# Reading the interface between a nanobody and a thiamine-binding domain protein

The target is a thiamine-binding protein domain-containing protein from Actinomycetota, and the sequence used here may be just one domain of it.

Target sequence: MADITIEFTIEPFTDGAPGAHVTRAIEAVEALGISVEIGPFGSTVRVDETRAGEVLSALTTAAYANGATHVTIDTEKSASA

The site of interest spans several strands and their neighbouring loops. The target's strands carry threonines, the acidic E7, E11, D74 and E76, and also R46 and H70. Its loops include P12 and F13, P40 to G42, and S78 to S80.

The binder is a nanobody, a single antibody domain whose framework supports three variable loops, CDR1, CDR2 and CDR3. Numbering runs sequentially along each chain and follows no antibody scheme.

Starting design: EVQLVESGGGVVQPGGSLRLSCAASGSTSGIRHEYWYRQAAGIERELIATINGHGRTYYVDSVKGRFTISRDNSENTMYLQMNSLRAEDTGLYYCAARVREGDDYYIYWGQGTLVTVSS

Here is the predicted structure of the unmutated complex.
């Protein structure tokens, strides 16, 4: 059961294929064993409450290490029980 | 569900200005990110500007400095102010929104408004 939804976007936005700032951030989250739903306008992670912090740490660290200029993160508790 | 309706398109001379509107209705509280795209004849639809729920904006290089995206939350309407228009800006302009509904995300598109830049 996933308790937290994390939506994130990583700038700069690029035409076509995402840059290293995006691909490395997604890889860092997936290295934790957590699946990322990748969309053309942003990405979503569903994660247990106890693991949300490590997802945020992994994605922001990897994004800024690889050329991100801005990261937007929105977290919200799941509506489902 | 969200419905998006563009308006404000028209014919304008090079160097002129237009303001496009994208009115949102329905389950608008779930809107997380909004976008303007354009499509010239025979070309794939291209992203030109975005605005997120916190007001952060992004522009592709070809419009940066000429176009401004903004949002009026009280009217659930996004705007695109287009200045210093060029012939290559001609095309069909679409708005789109990424919307959270329950635990899922959906993309909704408007039908488009035509912008023609010609002398």
């Amino acid at each position: 059961m996933a308790d937290i939804t994390i939506e994130f976007t990583i700038e700069p936005f690029t035409d076509g294929a995402p840059g290293a700032h995006v691909t490395r951030a997604i890889e860092a989250v997936e290295a934790l064993g957590i699946s990322v739903e990748i969309g053309p306008f942003g990405s979503t992670v569903r994660v247990d409450e106890t693991r949300a912090g490590e997802v945020l740490s992994a994605l922001t660290t990897a994004a800024y290490a690889n050329g991100a200029t801005h990261v937007t993160i929105d977290t919200e508790k799941s509506a489902s029980a | 569900e969200v419905q998006l309706v563009e308006s404000g398109g028209g014919v304008v001379q090079p160097g002129g200005s237009l303001r496009l509107s994208c009115a949102a209705s329905g389950s608008t509280s779930g809107i997380r990110h909004e976008y303007w795209y354009r499509q010239a004849a025979g070309i794939e639809r291209e992203l030109i500007a975005t605005i997120n729920g916190h007001g952060r904006t992004y522009y592709v290089d070809s419009v940066k400095g000429r176009f401004t995206i903004s949002r009026d939350n009280s009217e659930n309407t996004m705007y695109l102010q287009m200045n210093s228009l060029r012939a290559e800006d001609t095309g069909l302009y679409y708005c789109a929104a990424r919307v959270r509904e329950g635990d899922d995300y959906y993309i909704y598109w408007g039908q488009g408004t035509l912008v023609t830049v010609s002398s």

Each mutant carries one substitution in the binder and is compared with the reference, the best design up to that point. Structures and outcomes alike are computed by a predictive model, and none is confirmed by experiment.

## Position 107 in CDR3 and the CDR2 loop

I107E replaces a hydrophobic CDR3 side chain with an acidic one. The starting design cannot be placed reliably on the target, so the partners of its I107 are unknown. The substitution seems not to matter for predicted binding. The mutant's placement is just as uncertain, and the start remains the reference.

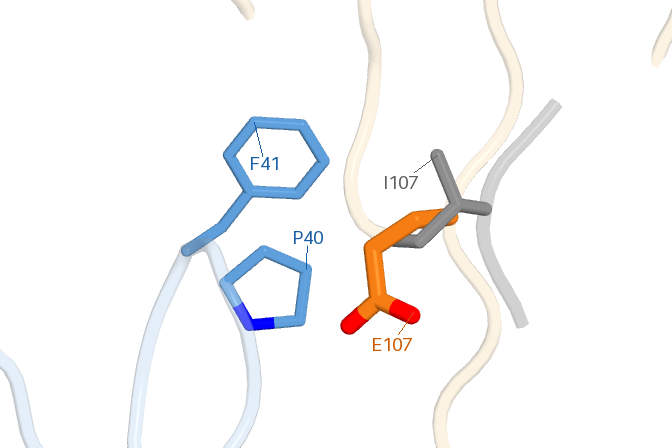
I107E with target P40 and F41, showing the old side chain in gray, the new one in orange and target residues in blue. In every panel, a dashed line is a polar contact in that particular model; only those that persist from model to model count as bonds in the text.

Y58I exchanges a CDR2 tyrosine, likewise without assignable contacts, for a branched aliphatic residue. Set against the reference, its modelled binding is judged about equivalent, and tyrosine stays. With neither design settled on the target, the tie says little about what this position could do in a formed interface.

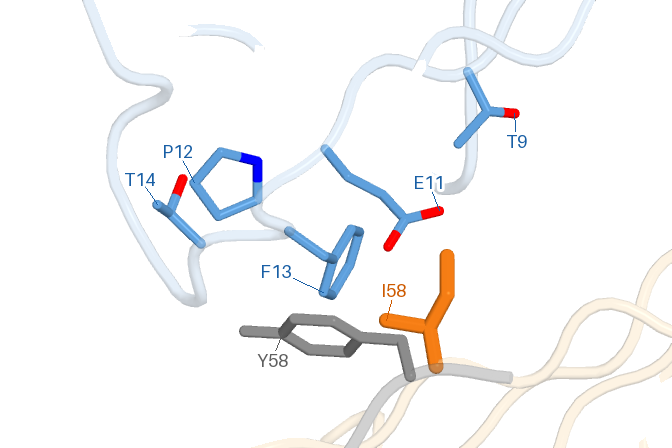
Y58I with target T9, E11, P12, F13 and T14.

R56T shortens another CDR2 residue with unknown partners and removes its positive charge. Binding to the target is predicted to be impaired, so arginine stays. There is still no dependable arrangement of the two chains from which to explain the result.

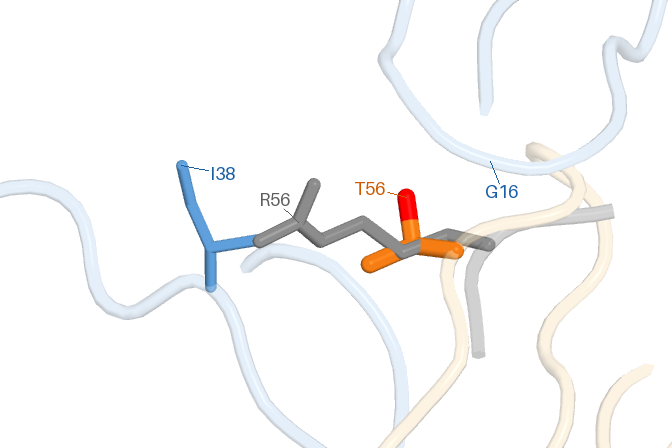
R56T with target G16 and I38, the old binder superimposed on the new pose.

G53R puts a long, positive side chain in place of a CDR2 glycine that has no established contacts. The mutant shows a gain in predicted affinity and becomes the reference. The complex now takes a defined shape, in which binder R53 forms salt bridges with target D74 and E76. Pairing opposite charges at this acidic patch probably helps fix the nanobody's orientation.

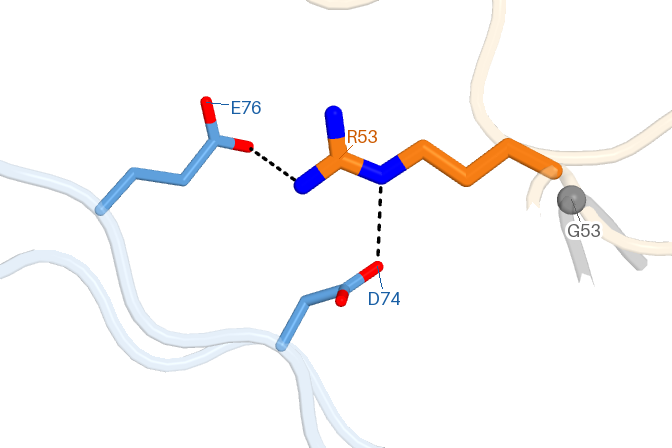
G53R with target D74 and E76.

## CDR3 beside target F41

I107Y introduces a large aromatic ring where the binder's isoleucine now rests against target F41. Predicted affinity declines from the reference, and the substitution is dropped. The mutant can no longer be positioned reliably. The ring may be too bulky here, though there are no trustworthy contacts to check that against.

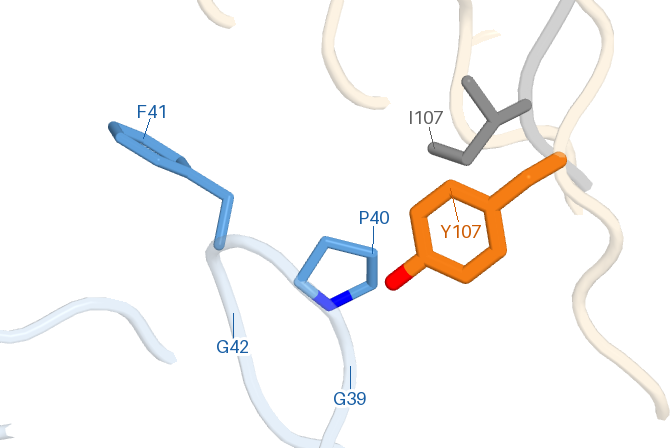
I107Y with target G39, P40, F41 and G42.

I107V trims one carbon from the same isoleucine beside target F41. Should the binder carry it, affinity is expected to hold roughly steady. Valine still reaches that phenylalanine, which suggests the extra carbon contributes little. The reference keeps isoleucine.

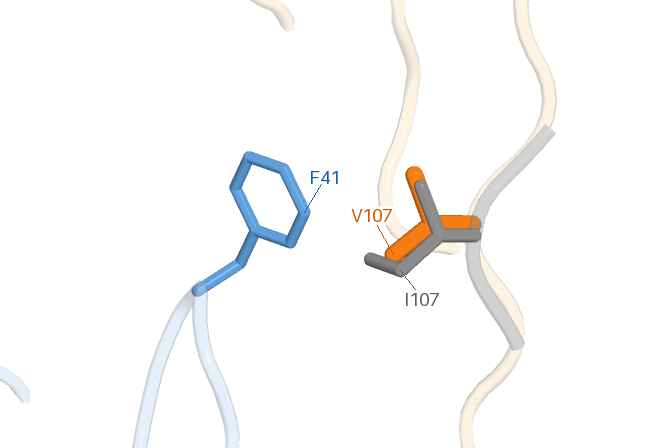
I107V with target F41.

## CDR2 beside target E11 and H70

R56H changes an arginine that forms a salt bridge with target E11 and both hydrogen-bonds to and leans on target H70. It seems to help predicted binding and is carried forward. Binder H56 hydrogen-bonds to target E11 and lies against both that glutamate and target H70, while binder H33 gains contact with target E7. A compact polar ring may fit here better than a long, flexible arginine, even at the price of a salt bridge.

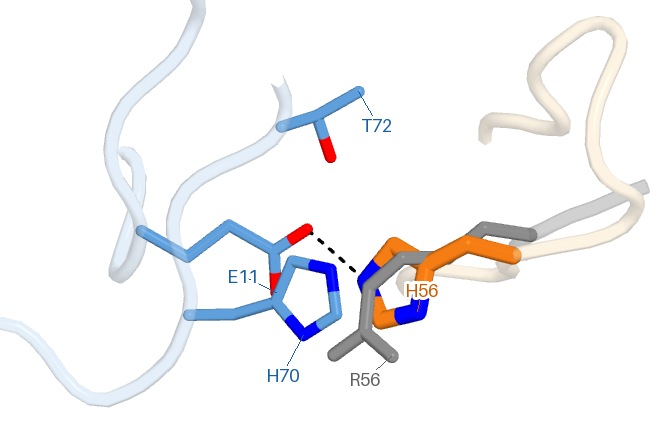
R56H with target E11, H70 and T72.

## CDR3 along the target's P40 to T44 stretch

I107E is now made in the reference carrying R53 and H56, whose isoleucine touches target F41. Its computed binding is judged about the same, so the reference is unchanged. Glutamate contacts target P40 and F41, and binder T50 meets target F13. The carbon stem of glutamate can apparently stand in for isoleucine, but the added contacts bring no clear advantage.

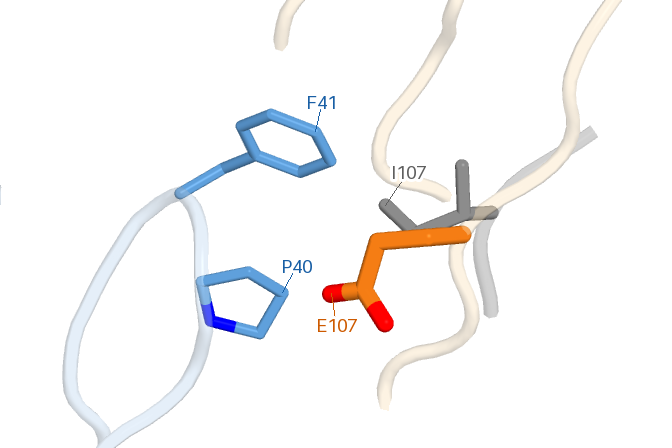
I107E with target P40 and F41.

R98W replaces a CDR3 arginine that pairs with the charge of target E7, hydrogen-bonds to target T44 and touches target F41. Modelled binding is improved, and this mutant becomes the reference. The tryptophan spreads over target F41, G42 and T44. Binder R32 takes up packing and a salt bridge with target E7, binder H33 shifts from target E7 to T9, and binder R100 stops packing against target E76. The likely benefit is that a broad ring covers this uncharged surface while another arginine satisfies the acid.

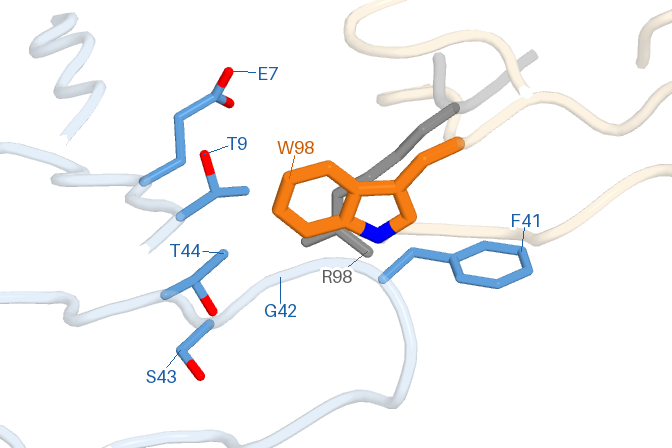
R98W with target E7, T9, F41, G42, S43 and T44.

## CDR2 at target F13 and T72

Y58L removes a ring that lies across target E11, P12 and F13, along with a hydrogen bond to the backbone of that F13. The result is a large loss in predicted affinity, and tyrosine is retained. Leucine touches only target E11. Binder H33 and T50 lose their packing on target T9 and F13 respectively, and binder Y35 loses its hydrogen bond to the target F41 backbone. Once the interface is formed, this tyrosine appears to steady much of its surroundings.

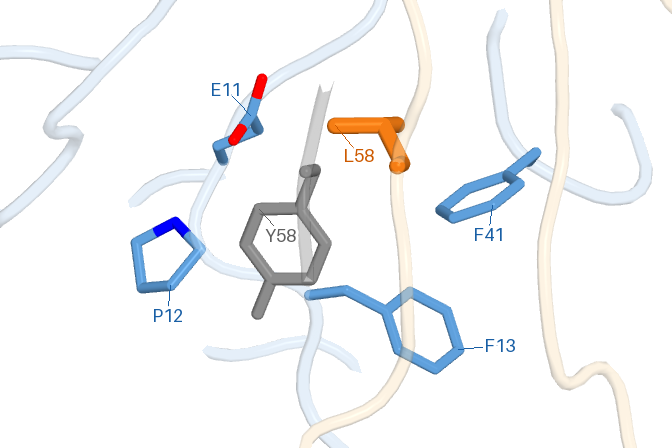
Y58L with target E11, P12, F13 and F41.

N52S shortens a CDR2 asparagine that hydrogen-bonds to target T72. Computed affinity falls below that of the reference, which keeps asparagine. Serine finds no lasting partner on the target, and binder H33 leaves target T9, although binder W98 gains contact with target E7. Serine can form hydrogen bonds too, but it probably lacks the reach needed here.

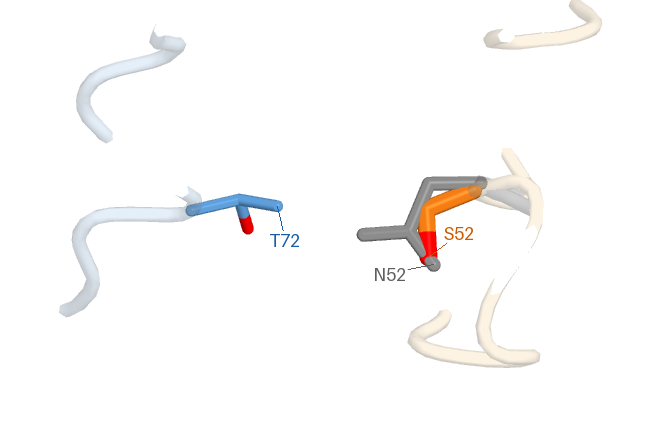
N52S with target T72.

## CDR3 from the target's tail to its F41 loop

G102I adds a branched side chain to a CDR3 glycine that only grazes target A79. With this substitution, affinity is expected to fall sharply, so glycine stays. Isoleucine makes no persistent target contact, binder D103 loses its hydrogen bonds to target S80, and binder R53 loses its salt bridge to target E76. New contacts from binder R32 to target D74 and binder R100 to target E76 do not compensate. Glycine permits backbone shapes that isoleucine resists, and the loop may need one of them to position its D103.

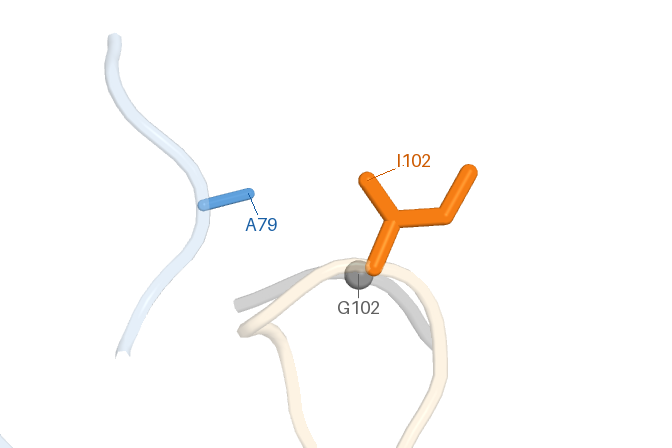
G102I with target A79.

I107E is next made in the reference containing W98, where the isoleucine sits against target P40 and F41. Here it seems to help predicted binding, and it is carried forward. Glutamate keeps the same partners, binder W98 gains contact with target E7, and binder R53 gives up its salt bridge to target E76. These shifts do not clearly explain the gain. One possibility is that the effect depends on tryptophan at binder position 98, since the same substitution is neutral in the earlier backgrounds.

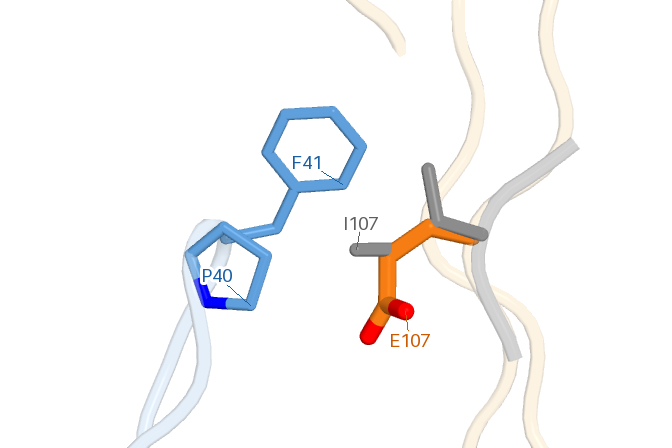
I107E in the W98 background, with target P40 and F41.

W98F puts a smaller aromatic ring in place of the tryptophan covering target E7, F41, G42 and T44. Compared with the reference, its modelled binding is judged far worse, and tryptophan stays. Phenylalanine reaches only target F41. Binder R100 gains a salt bridge with target E7, but binder N52 loses its hydrogen bond to target T72. Aromatic character alone seems insufficient, and the breadth of tryptophan's fused rings is probably what counts.

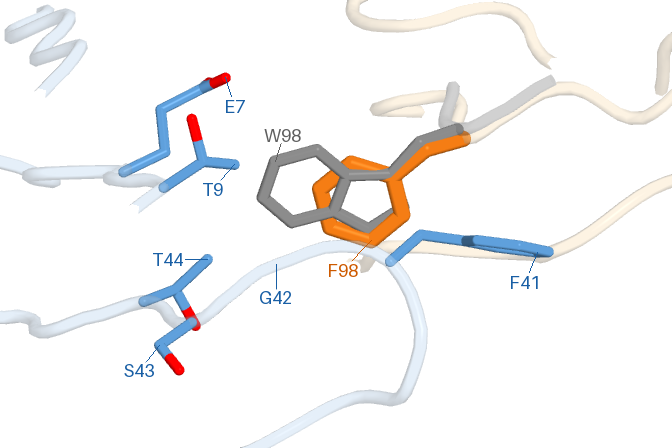
W98F with target E7, T9, F41, G42, S43 and T44.

## CDR2 and CDR1 on the acidic strands

H56Y enlarges the CDR2 ring that hydrogen-bonds to target E11 and nestles against target E11 and H70. Binding is predicted to be severely impaired, so histidine remains. Tyrosine keeps those contacts and adds target T72, while binder R32 and R53 gain salt bridges with target D74 and E76 respectively. However, binder L47 and T50 come away from target F13, and binder H33 from target T9. The longer side chain may tilt the nanobody, gaining local contact at the expense of packing elsewhere.

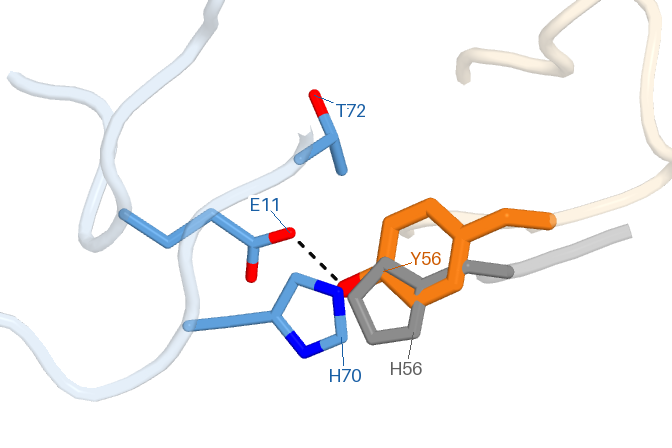
H56Y with target E11, H70 and T72.

Y58E places an acid where the binder's tyrosine covers target E11, P12 and F13 and hydrogen-bonds to the target backbone. The mutant shows a large loss in computed affinity and is set aside. Glutamate still touches target E11 and F13, but the proline contact and backbone bond are gone, and binder H56 no longer packs against target E11. Repulsion from that nearby target glutamate probably adds to the cost of removing tyrosine, which the uncharged leucine also pays.

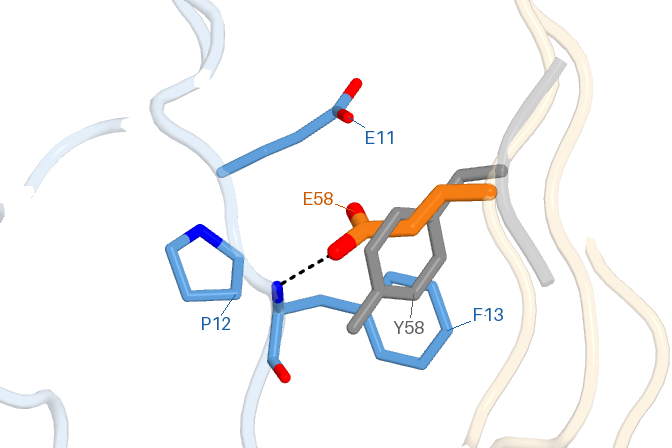
Y58E with target E11, P12 and F13.

R32Y swaps a neutral ring for the CDR1 arginine that lies along target E7 and forms salt bridges with target E7 and E76. Predicted affinity declines steeply from the reference, and arginine is kept. The mutant has no reliable placement, so its contacts cannot be read. Losing a positive charge between these acids is a plausible cause.

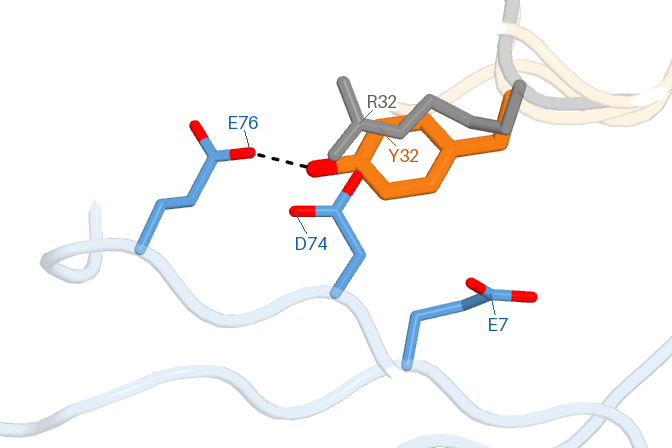
R32Y with target E7, D74 and E76.

## The interface as a whole

The best design overall carries G53R, R56H, R98W and I107E. Its predicted binding is far better than that of the start, and its interface is modelled with confidence.

Final design: EVQLVESGGGVVQPGGSLRLSCAASGSTSGIRHEYWYRQAAGIERELIATINRHGHTYYVDSVKGRFTISRDNSENTMYLQMNSLRAEDTGLYYCAAWVREGDDYYEYWGQGTLVTVSS

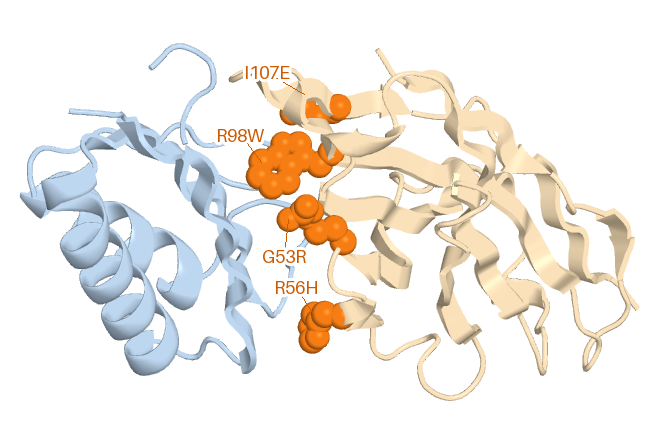
The final complex, with the target in pale blue, the binder in pale orange and side chains that differ from the start as orange spheres.

On the target's acidic strands, the predictions favor positive charge: arginine at binder position 32 for target E7 and E76, and at 53 for target D74. Nearby they favor polar side chains of particular sizes, with asparagine at 52 reaching target T72 and histidine at 56 fitting against target E11 and H70.

At the target's phenylalanine loops, they favor broad aromatic residues, namely binder Y58 over target P12 and F13, and binder W98 over target F41 and G42. Binder Y35, Y37, A96 and W109 also surround target F41, though their contributions are untested. Binder position 107 tolerates isoleucine or valine, with glutamate preferred only in the background containing W98. Glycine is favored at 102, probably because it helps binder D103 meet the target's tail.

The predictions argue against bulky replacements such as tyrosine at binder positions 56 or 107 and isoleucine at 102. They also disfavor shrinking the binder's N52 or W98, replacing its R32 with a neutral ring, and trading its Y58 for leucine or for an acid beside target E11.